# Substitutions in a minibinder against a bacterial sigma-70 region 4 domain

The target is a bacterial protein containing an RNA polymerase sigma-70 region 4 domain. Its site is mostly helical, with nonpolar residues such as Met7, Leu11, Leu38 and Val42 lying among charged ones such as Glu15, Arg39 and Arg46. The binder has 66 residues in three helices. Every structure and outcome here is computed, and none is measured.

Target sequence: MTAIEEMQSGLSEAEGTEDPLERARILNEKVLPAMAALRQGVIKQRALSVKEACDFGDGGGGLTYSQVASELGVSKPLIQQMVALAREIHTLRLAAKSNGSGR

Starting binder: NSEYDALEEQFQGALASNPEAMKLLTKKLPEISKLMDEAETSDPKDLIKIAKEVVKIFEEIQKKLQ

Here is the predicted structure of the unmutated complex.
């Protein structure tokens, strides 16, 4: 079940719940965590996609940080932050693969 | 978790090949962050309204990926 589906399920459950305390519990335990997970997931995916565009881009030469910043309507420092995040994600994923089957 | 990892990998490929979805995501992320901040301090009725707006934004992005 995707995070969007978890949010939708939790919202439907909360709307169908008359008890105010139980409704608040559903929102805290299902809706807010799913929303947070979804936001973090798309932030990571954007960072990875930006790095891929800088590495390979159209024609395989890669886009500059200035070109990507212009395309997305954001500052160049924000693109630098996204690339740094993508490198961190890559490092963590490589470490996890090295340890995953052994631990 | 592995379910979230598989979703992230699938979403990554689609985003990289879809500049319009990346533009929309980038434009909407500050709005989503503001809505999430508001939701954490809102009563249940306002939280539900805010969460529905967040779902709508993500659904718009997801449609661009198709």
């Amino acid at each position: 079940m995707t995070a969007i589906e978890e949010m939708q399920s939790g919202l439907s459950e909360a709307e169908g719940t008359e008890d105010p305390l139980e409704r608040a519990r559903i929102l805290n335990e299902k809706v807010l965590p799913a929303m947070a997970a979804l936001r973090q997931g798309v932030i990571k995916q954007r960072a990875l996609s930006v790095k891929e565009a800088c590495d390979f881009g159209d024609g395989g030469g890669g886009l500059t940080y200035s070109q990507v910043a212009s395309e997305l309507g954001v500052s160049k420092p924000l693109i630098q932050q996204m690339v740094a995040l993508a490198r961190e994600i890559h490092t963590l994923r490589l470490a996890a693969k090295s340890n995953g089957s052994g631990r | 978790n592995s379910e979230y990892d598989a979703l992230e990998e699938q979403f990554q490929g689609a985003l990289a090949s879809n500049p319009e979805a990346m533009k929309l995501l980038t434009k909407k992320l500050p709005e989503i962050s503001k809505l999430m901040d508001e939701a954490e301090t809102s009563d249940p009725k306002d939280l539900i309204k805010i969460a529905k707006e967040v779902v709508k934004i993500f659904e718009e992005i997801q449609k661009k990926l198709q």

Each step modifies the best binder so far, the incumbent, and is compared with it.

## 1. E9D, A51M and V55L

With E9D, A51M and V55L, predicted affinity falls sharply. In the starting binder, helix 3 sets Ala51 against target Leu11 and Val55 against target Met7 and Gln8, while Glu9 is peripheral. The variant has no reliable binding pose, so its contacts cannot be read.

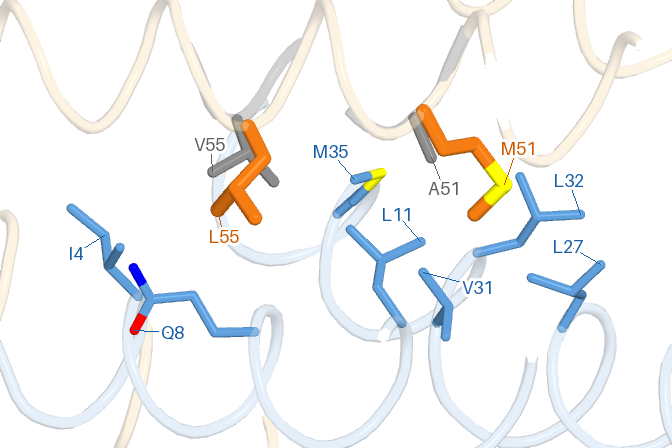
A51M and V55L near target Gln8, Leu11 and Met35, with old side chains gray, new ones orange and target residues blue. The close-ups each come from a single predicted structure, whose polar contacts are dashed; only those that persist from model to model count as bonds in the text.

## 2. E9D and V55L

E9D with V55L is predicted to be neither a gain nor a loss, and the incumbent stays. Binder Leu55 adds contact with target Ile4, Asp9 makes no lasting contact, and some helix 2 packing disappears. Comparison with step 1 isolates A51M as the damaging substitution there, probably because methionine needs more room than is available beside target Leu11.

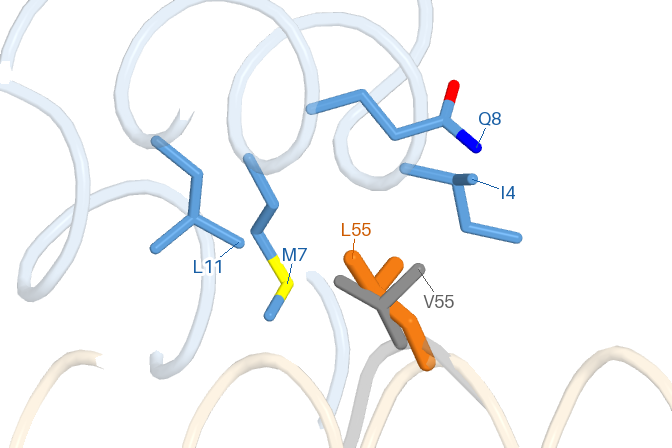
V55L beside target Ile4, Met7, Gln8 and Leu11.

## 3. M22L, L47F and F58L

Together, M22L, L47F and F58L greatly hinder modelled binding. Originally, binder Met22 meets target Ser49 and Leu72, Leu47 meets target Leu27 and Leu32, and Phe58 covers target Ile4, Leu38 and Val42. No dependable pose remains. All three replacements are hydrophobic, suggesting that shape matters as well as polarity.

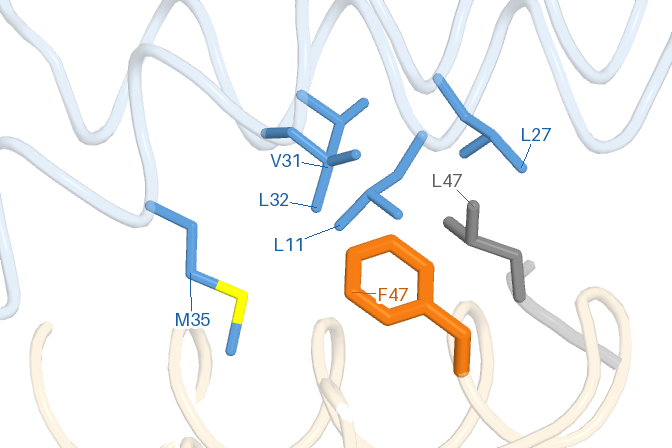
L47F near target Leu27, Val31 and Leu32.

## 4. E8T, M36L and I48Y

This step combines E8T, M36L and I48Y: predicted binding worsens greatly. The model cannot place the variant with confidence. Threonine cannot reproduce binder Glu8's salt bridge to target Arg93, leucine adds branching against target Met35 and Arg39, and tyrosine adds bulk against target Leu11 and Leu27. Any of these could be responsible.

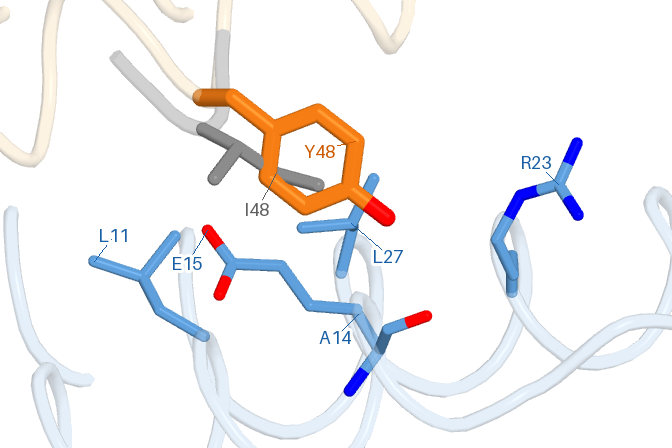
I48Y near target Leu11, Glu15 and Leu27.

## 5. Y4E, T26I and V55L

With Y4E, T26I and V55L, predicted affinity rises sharply, and the variant becomes the incumbent. Binder Ile26 rests against target Arg46, which threonine only grazed, plausibly using the arginine's nonpolar stem. Binder Leu55 again reaches target Ile4, while Glu4 loses tyrosine's faint contact with target Glu6.

The pose shifts, bringing binder Ala6 onto target Ala37 and Leu38 and drawing binder Met22 off target Ser49 and Leu72. No substitution is isolated, although step 2 suggests that V55L alone is insufficient.

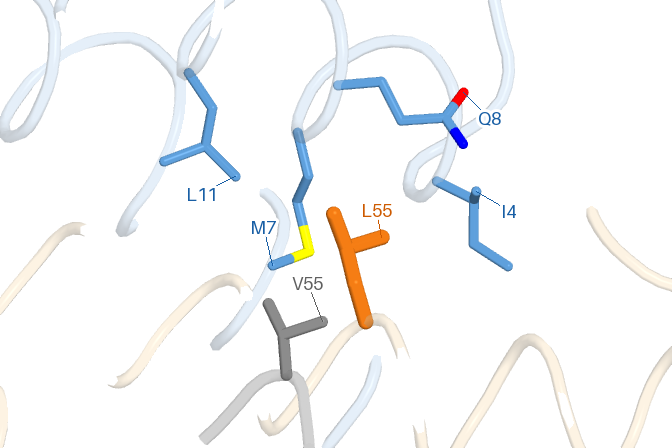
V55L among target Ile4, Met7, Gln8 and Leu11.

## 6. A6D and I61V

A6D with I61V is a large predicted step backward. Binder Asp6 loses alanine's contacts with target Ala37 and Leu38, and neighboring Leu7 leaves target Gly41 and Val42. A carboxylate may suit this nonpolar patch poorly. Binder position 61 has no stable target contact in either form, but an effect through the binder's own fold remains possible.

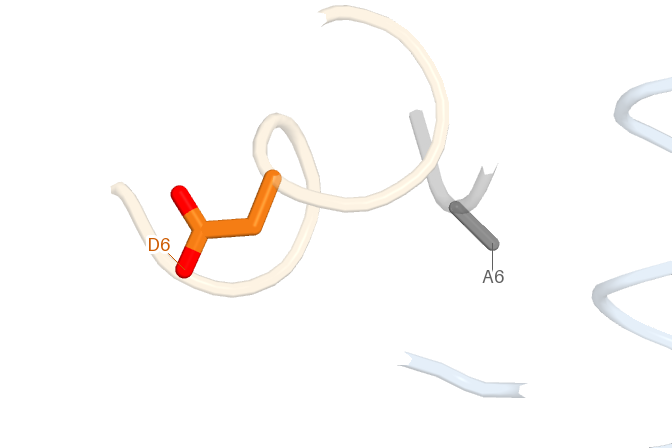
A6D, with the old binder laid onto the new pose and no target residue close enough to be drawn.

## 7. N1D, L24I and L55V

The combination of N1D, L24I and L55V is roughly neutral for computed binding and is not retained. Binder positions 1 and 24 have no persistent target contact before or after. Val55 preserves leucine's contacts with target Ile4, Met7 and Gln8, so either branched side chain appears adequate.

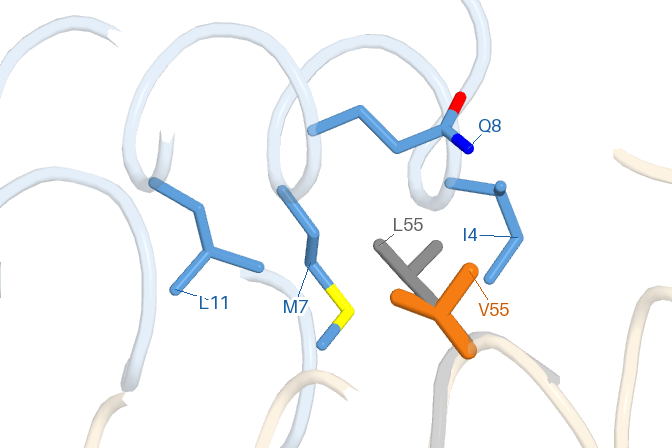
L55V beside target Ile4, Met7 and Gln8.

## 8. A6V, L25Y and P44E

This step tests A6V, L25Y and P44E: predicted binding deteriorates severely, leaving no trustworthy pose. Larger side chains replace binder Ala6, against target Ala37 and Leu38, and binder Leu25, against target Val42. Crowding is plausible at either site, though the loss of binder Pro44, at the interface edge, may also contribute.

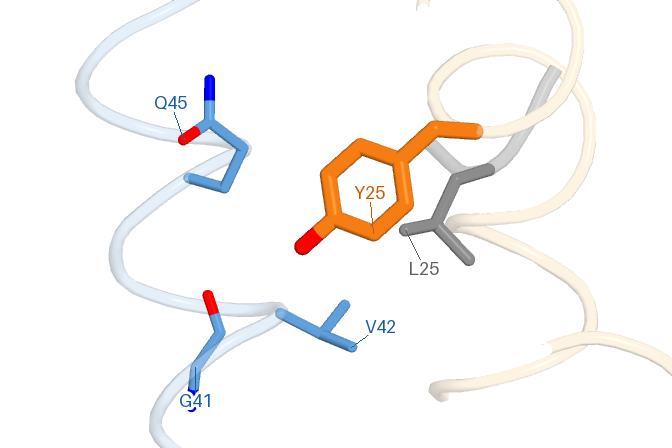
L25Y near target Gly41, Val42 and Gln45.

## 9. Q10L, S33D and L55M

With Q10L, S33D and L55M, predicted affinity falls, and the incumbent stands. Binder Leu10 still contacts target Thr2 and Ile4 but lacks glutamine's hydrogen bonds to target Thr2 and the nearby backbone. Binder Met55 trades target Ile4 and Met7 for Leu11. Binder Asp33 turns a hydrogen bond with target Arg39 into a salt bridge, which apparently does not compensate.

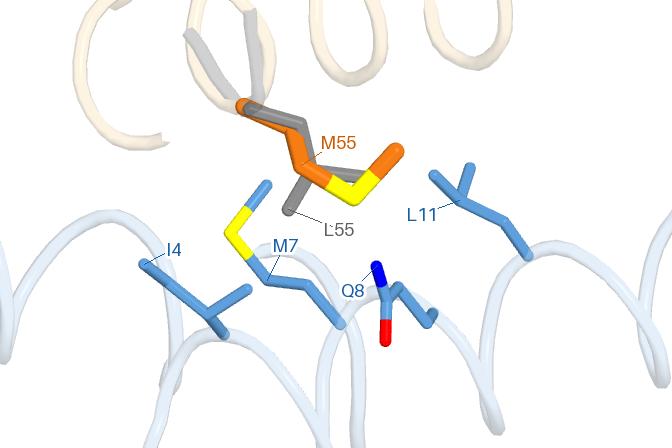
L55M beside target Ile4, Met7, Gln8 and Leu11.

## 10. Q10M, I26L and P44M

The set Q10M, I26L and P44M is a major setback for predicted binding. Binder Met10 also forfeits glutamine's hydrogen bonds, while Leu26 stays on target Arg46. Binder Met44 gains packing around target Arg23 and Leu27, but helix 2 loses contacts with target Ile43 and Arg39 despite a new salt bridge to the latter. The losses seem to outweigh the gains.

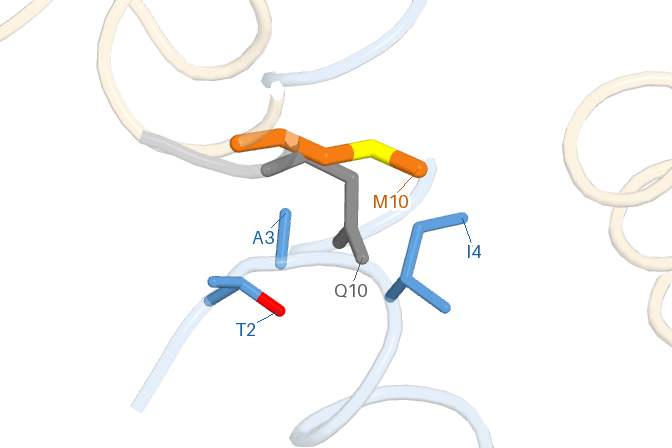
Q10M beside target Thr2, Ala3 and Ile4.

## 11. A51M and Q62E

Paired, A51M and Q62E severely hinder modelled binding, and no credible pose emerges. Binder Gln62 only brushes target Ile4 in the incumbent. Crowding of binder Met51 against target Leu11 is the likelier cause, given steps 1 and 2.

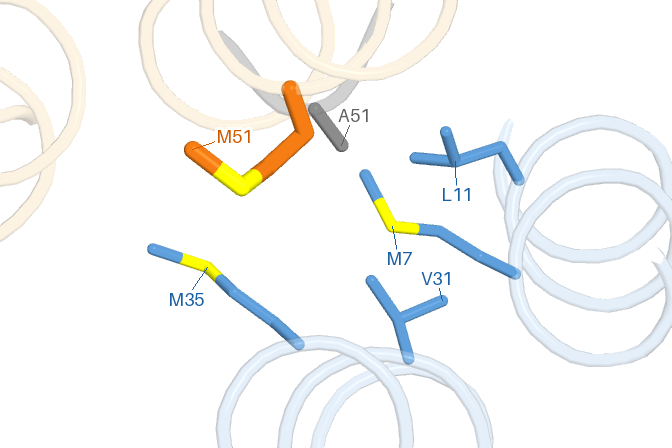
A51M near target Met7, Leu11, Val31 and Met35.

## 12. M36S and A51M

Here M36S accompanies A51M: predicted binding again worsens greatly, with the pose unresolved. Serine is probably too short to replace binder Met36 across target Met35, Ala36 and Arg39. Because A51M is present, the cost of M36S itself is unknown.

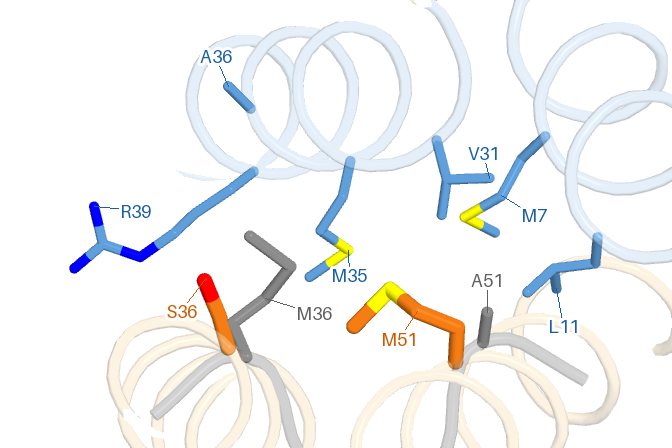
A51M and M36S near target Leu11, Met35, Ala36 and Arg39.

## 13. Q10P, S33Q and I48W

With Q10P, S33Q and I48W, predicted affinity drops steeply, and the binder's placement becomes uncertain. Proline removes binder Gln10's hydrogen-bonding side chain and may distort helix 1. Glutamine lengthens the binder's partner for target Arg39. Tryptophan, like tyrosine earlier, may be too bulky beside target Leu11 and Leu27. These effects cannot be separated.

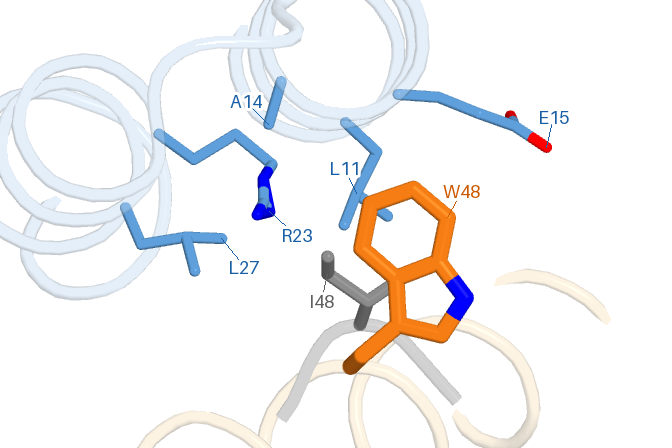
I48W near target Leu11, Glu15 and Leu27.

## 14. I26N, L47Q and Q62E

The variant carrying I26N, L47Q and Q62E is predicted to fall far behind the incumbent. Binder Asn26 hydrogen-bonds to target Arg46 and contacts target Val74, but binder Gln47 nearly loses target Leu27 and Leu32, and the pose moves. Binder position 62 remains marginal. A polar amide probably substitutes poorly for leucine on this hydrophobic patch.

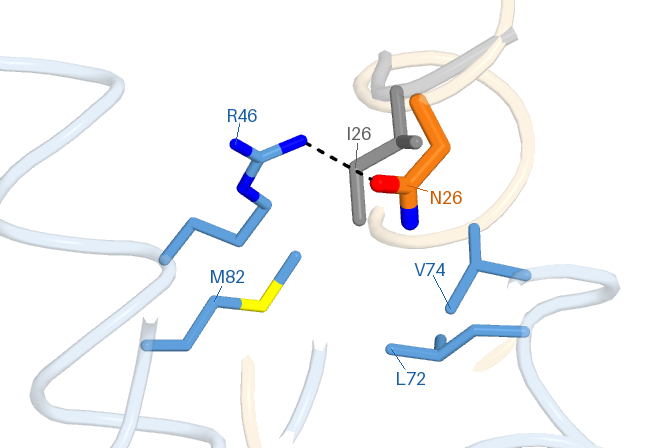
I26N near target Arg46, Leu72 and Val74, with the old binder laid onto the new pose.

## 15. N1S and L25A

Together, N1S and L25A help predicted binding, and both pass into a new incumbent. Binder position 1 still makes no lasting contact, while Ala25 keeps leucine's contact with target Val42. The pose shifts: binder Glu4 reaches target Pro33, Leu7 meets target Thr2 and Ala3, and Ala6 leaves target Ala37 and Leu38. The smaller residue at 25 may let the helices settle differently, but its effect is not isolated.

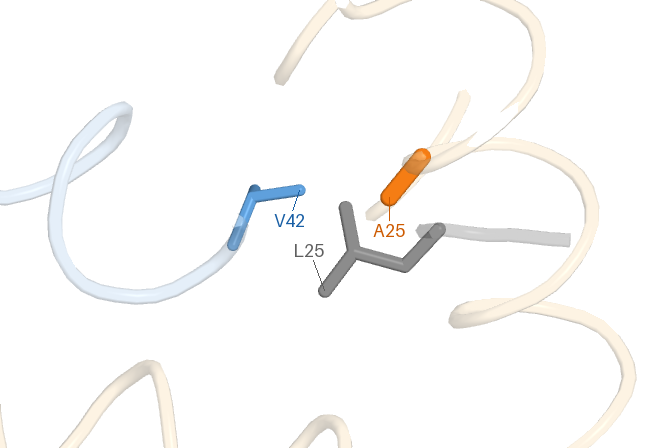
L25A beside target Val42.

## 16. L7A and E9D

This step pairs L7A with E9D: predicted binding holds about level, and the incumbent stays. Binder Ala7 gives up most of leucine's packing on target Thr2, Ala3 and Glu6, while Asp9 forms salt bridges with target Lys44 and Arg93. The changes may offset each other, or both may matter little.

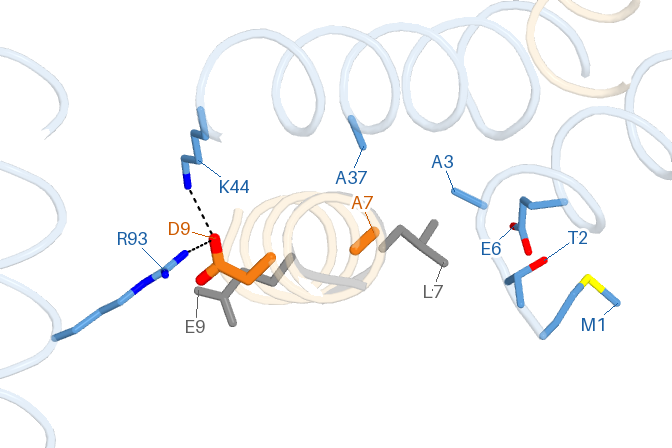
L7A and E9D near target Thr2, Ala3, Glu6, Lys44 and Arg93.

## Final design

The best design comes from step 15 and carries N1S, Y4E, L25A, T26I and V55L. It is predicted to bind far better than the starting binder, with a confidently modelled interface.

Final binder: SSEEDALEEQFQGALASNPEAMKLAIKKLPEISKLMDEAETSDPKDLIKIAKEVLKIFEEIQKKLQ

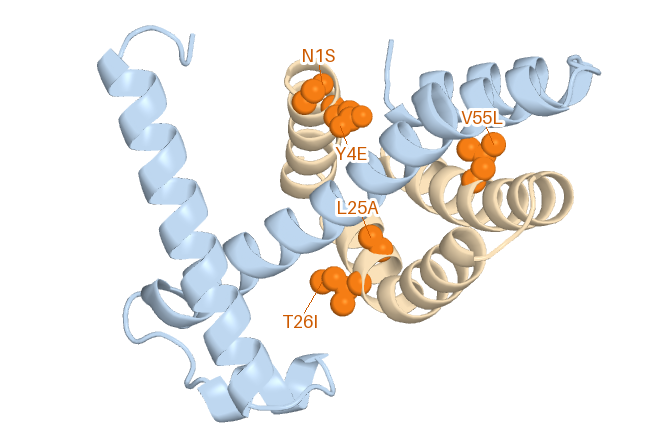
The final complex, with the target pale blue, the binder pale orange and side chains that differ from the start as orange spheres.

## What the predictions favor

The predictions favor a closely fitted nonpolar face on binder helix 3: Leu47 and Ile48 around target Leu27, a small Ala51 against target Leu11, valine or leucine at 55 against target Met7, and Phe58 against target Ile4 and Leu38. On helix 2, the best design places Ala25 on target Val42, Ile26 on target Arg46 and Met36 on target Met35.

Polar contacts accompany this packing: binder Glu8 with target Lys44, Gln12 with target Gln45 and Arg93, Ser33 with target Arg39, and Lys52 with target Glu15.

Methionine at binder position 51 is the clearest thing to avoid. Aromatics at 25, 47 or 48, a polar residue at 47, and replacement of Gln10 also accompany predicted losses, though only in combination with other substitutions. Added salt bridges do not reliably improve modelled binding.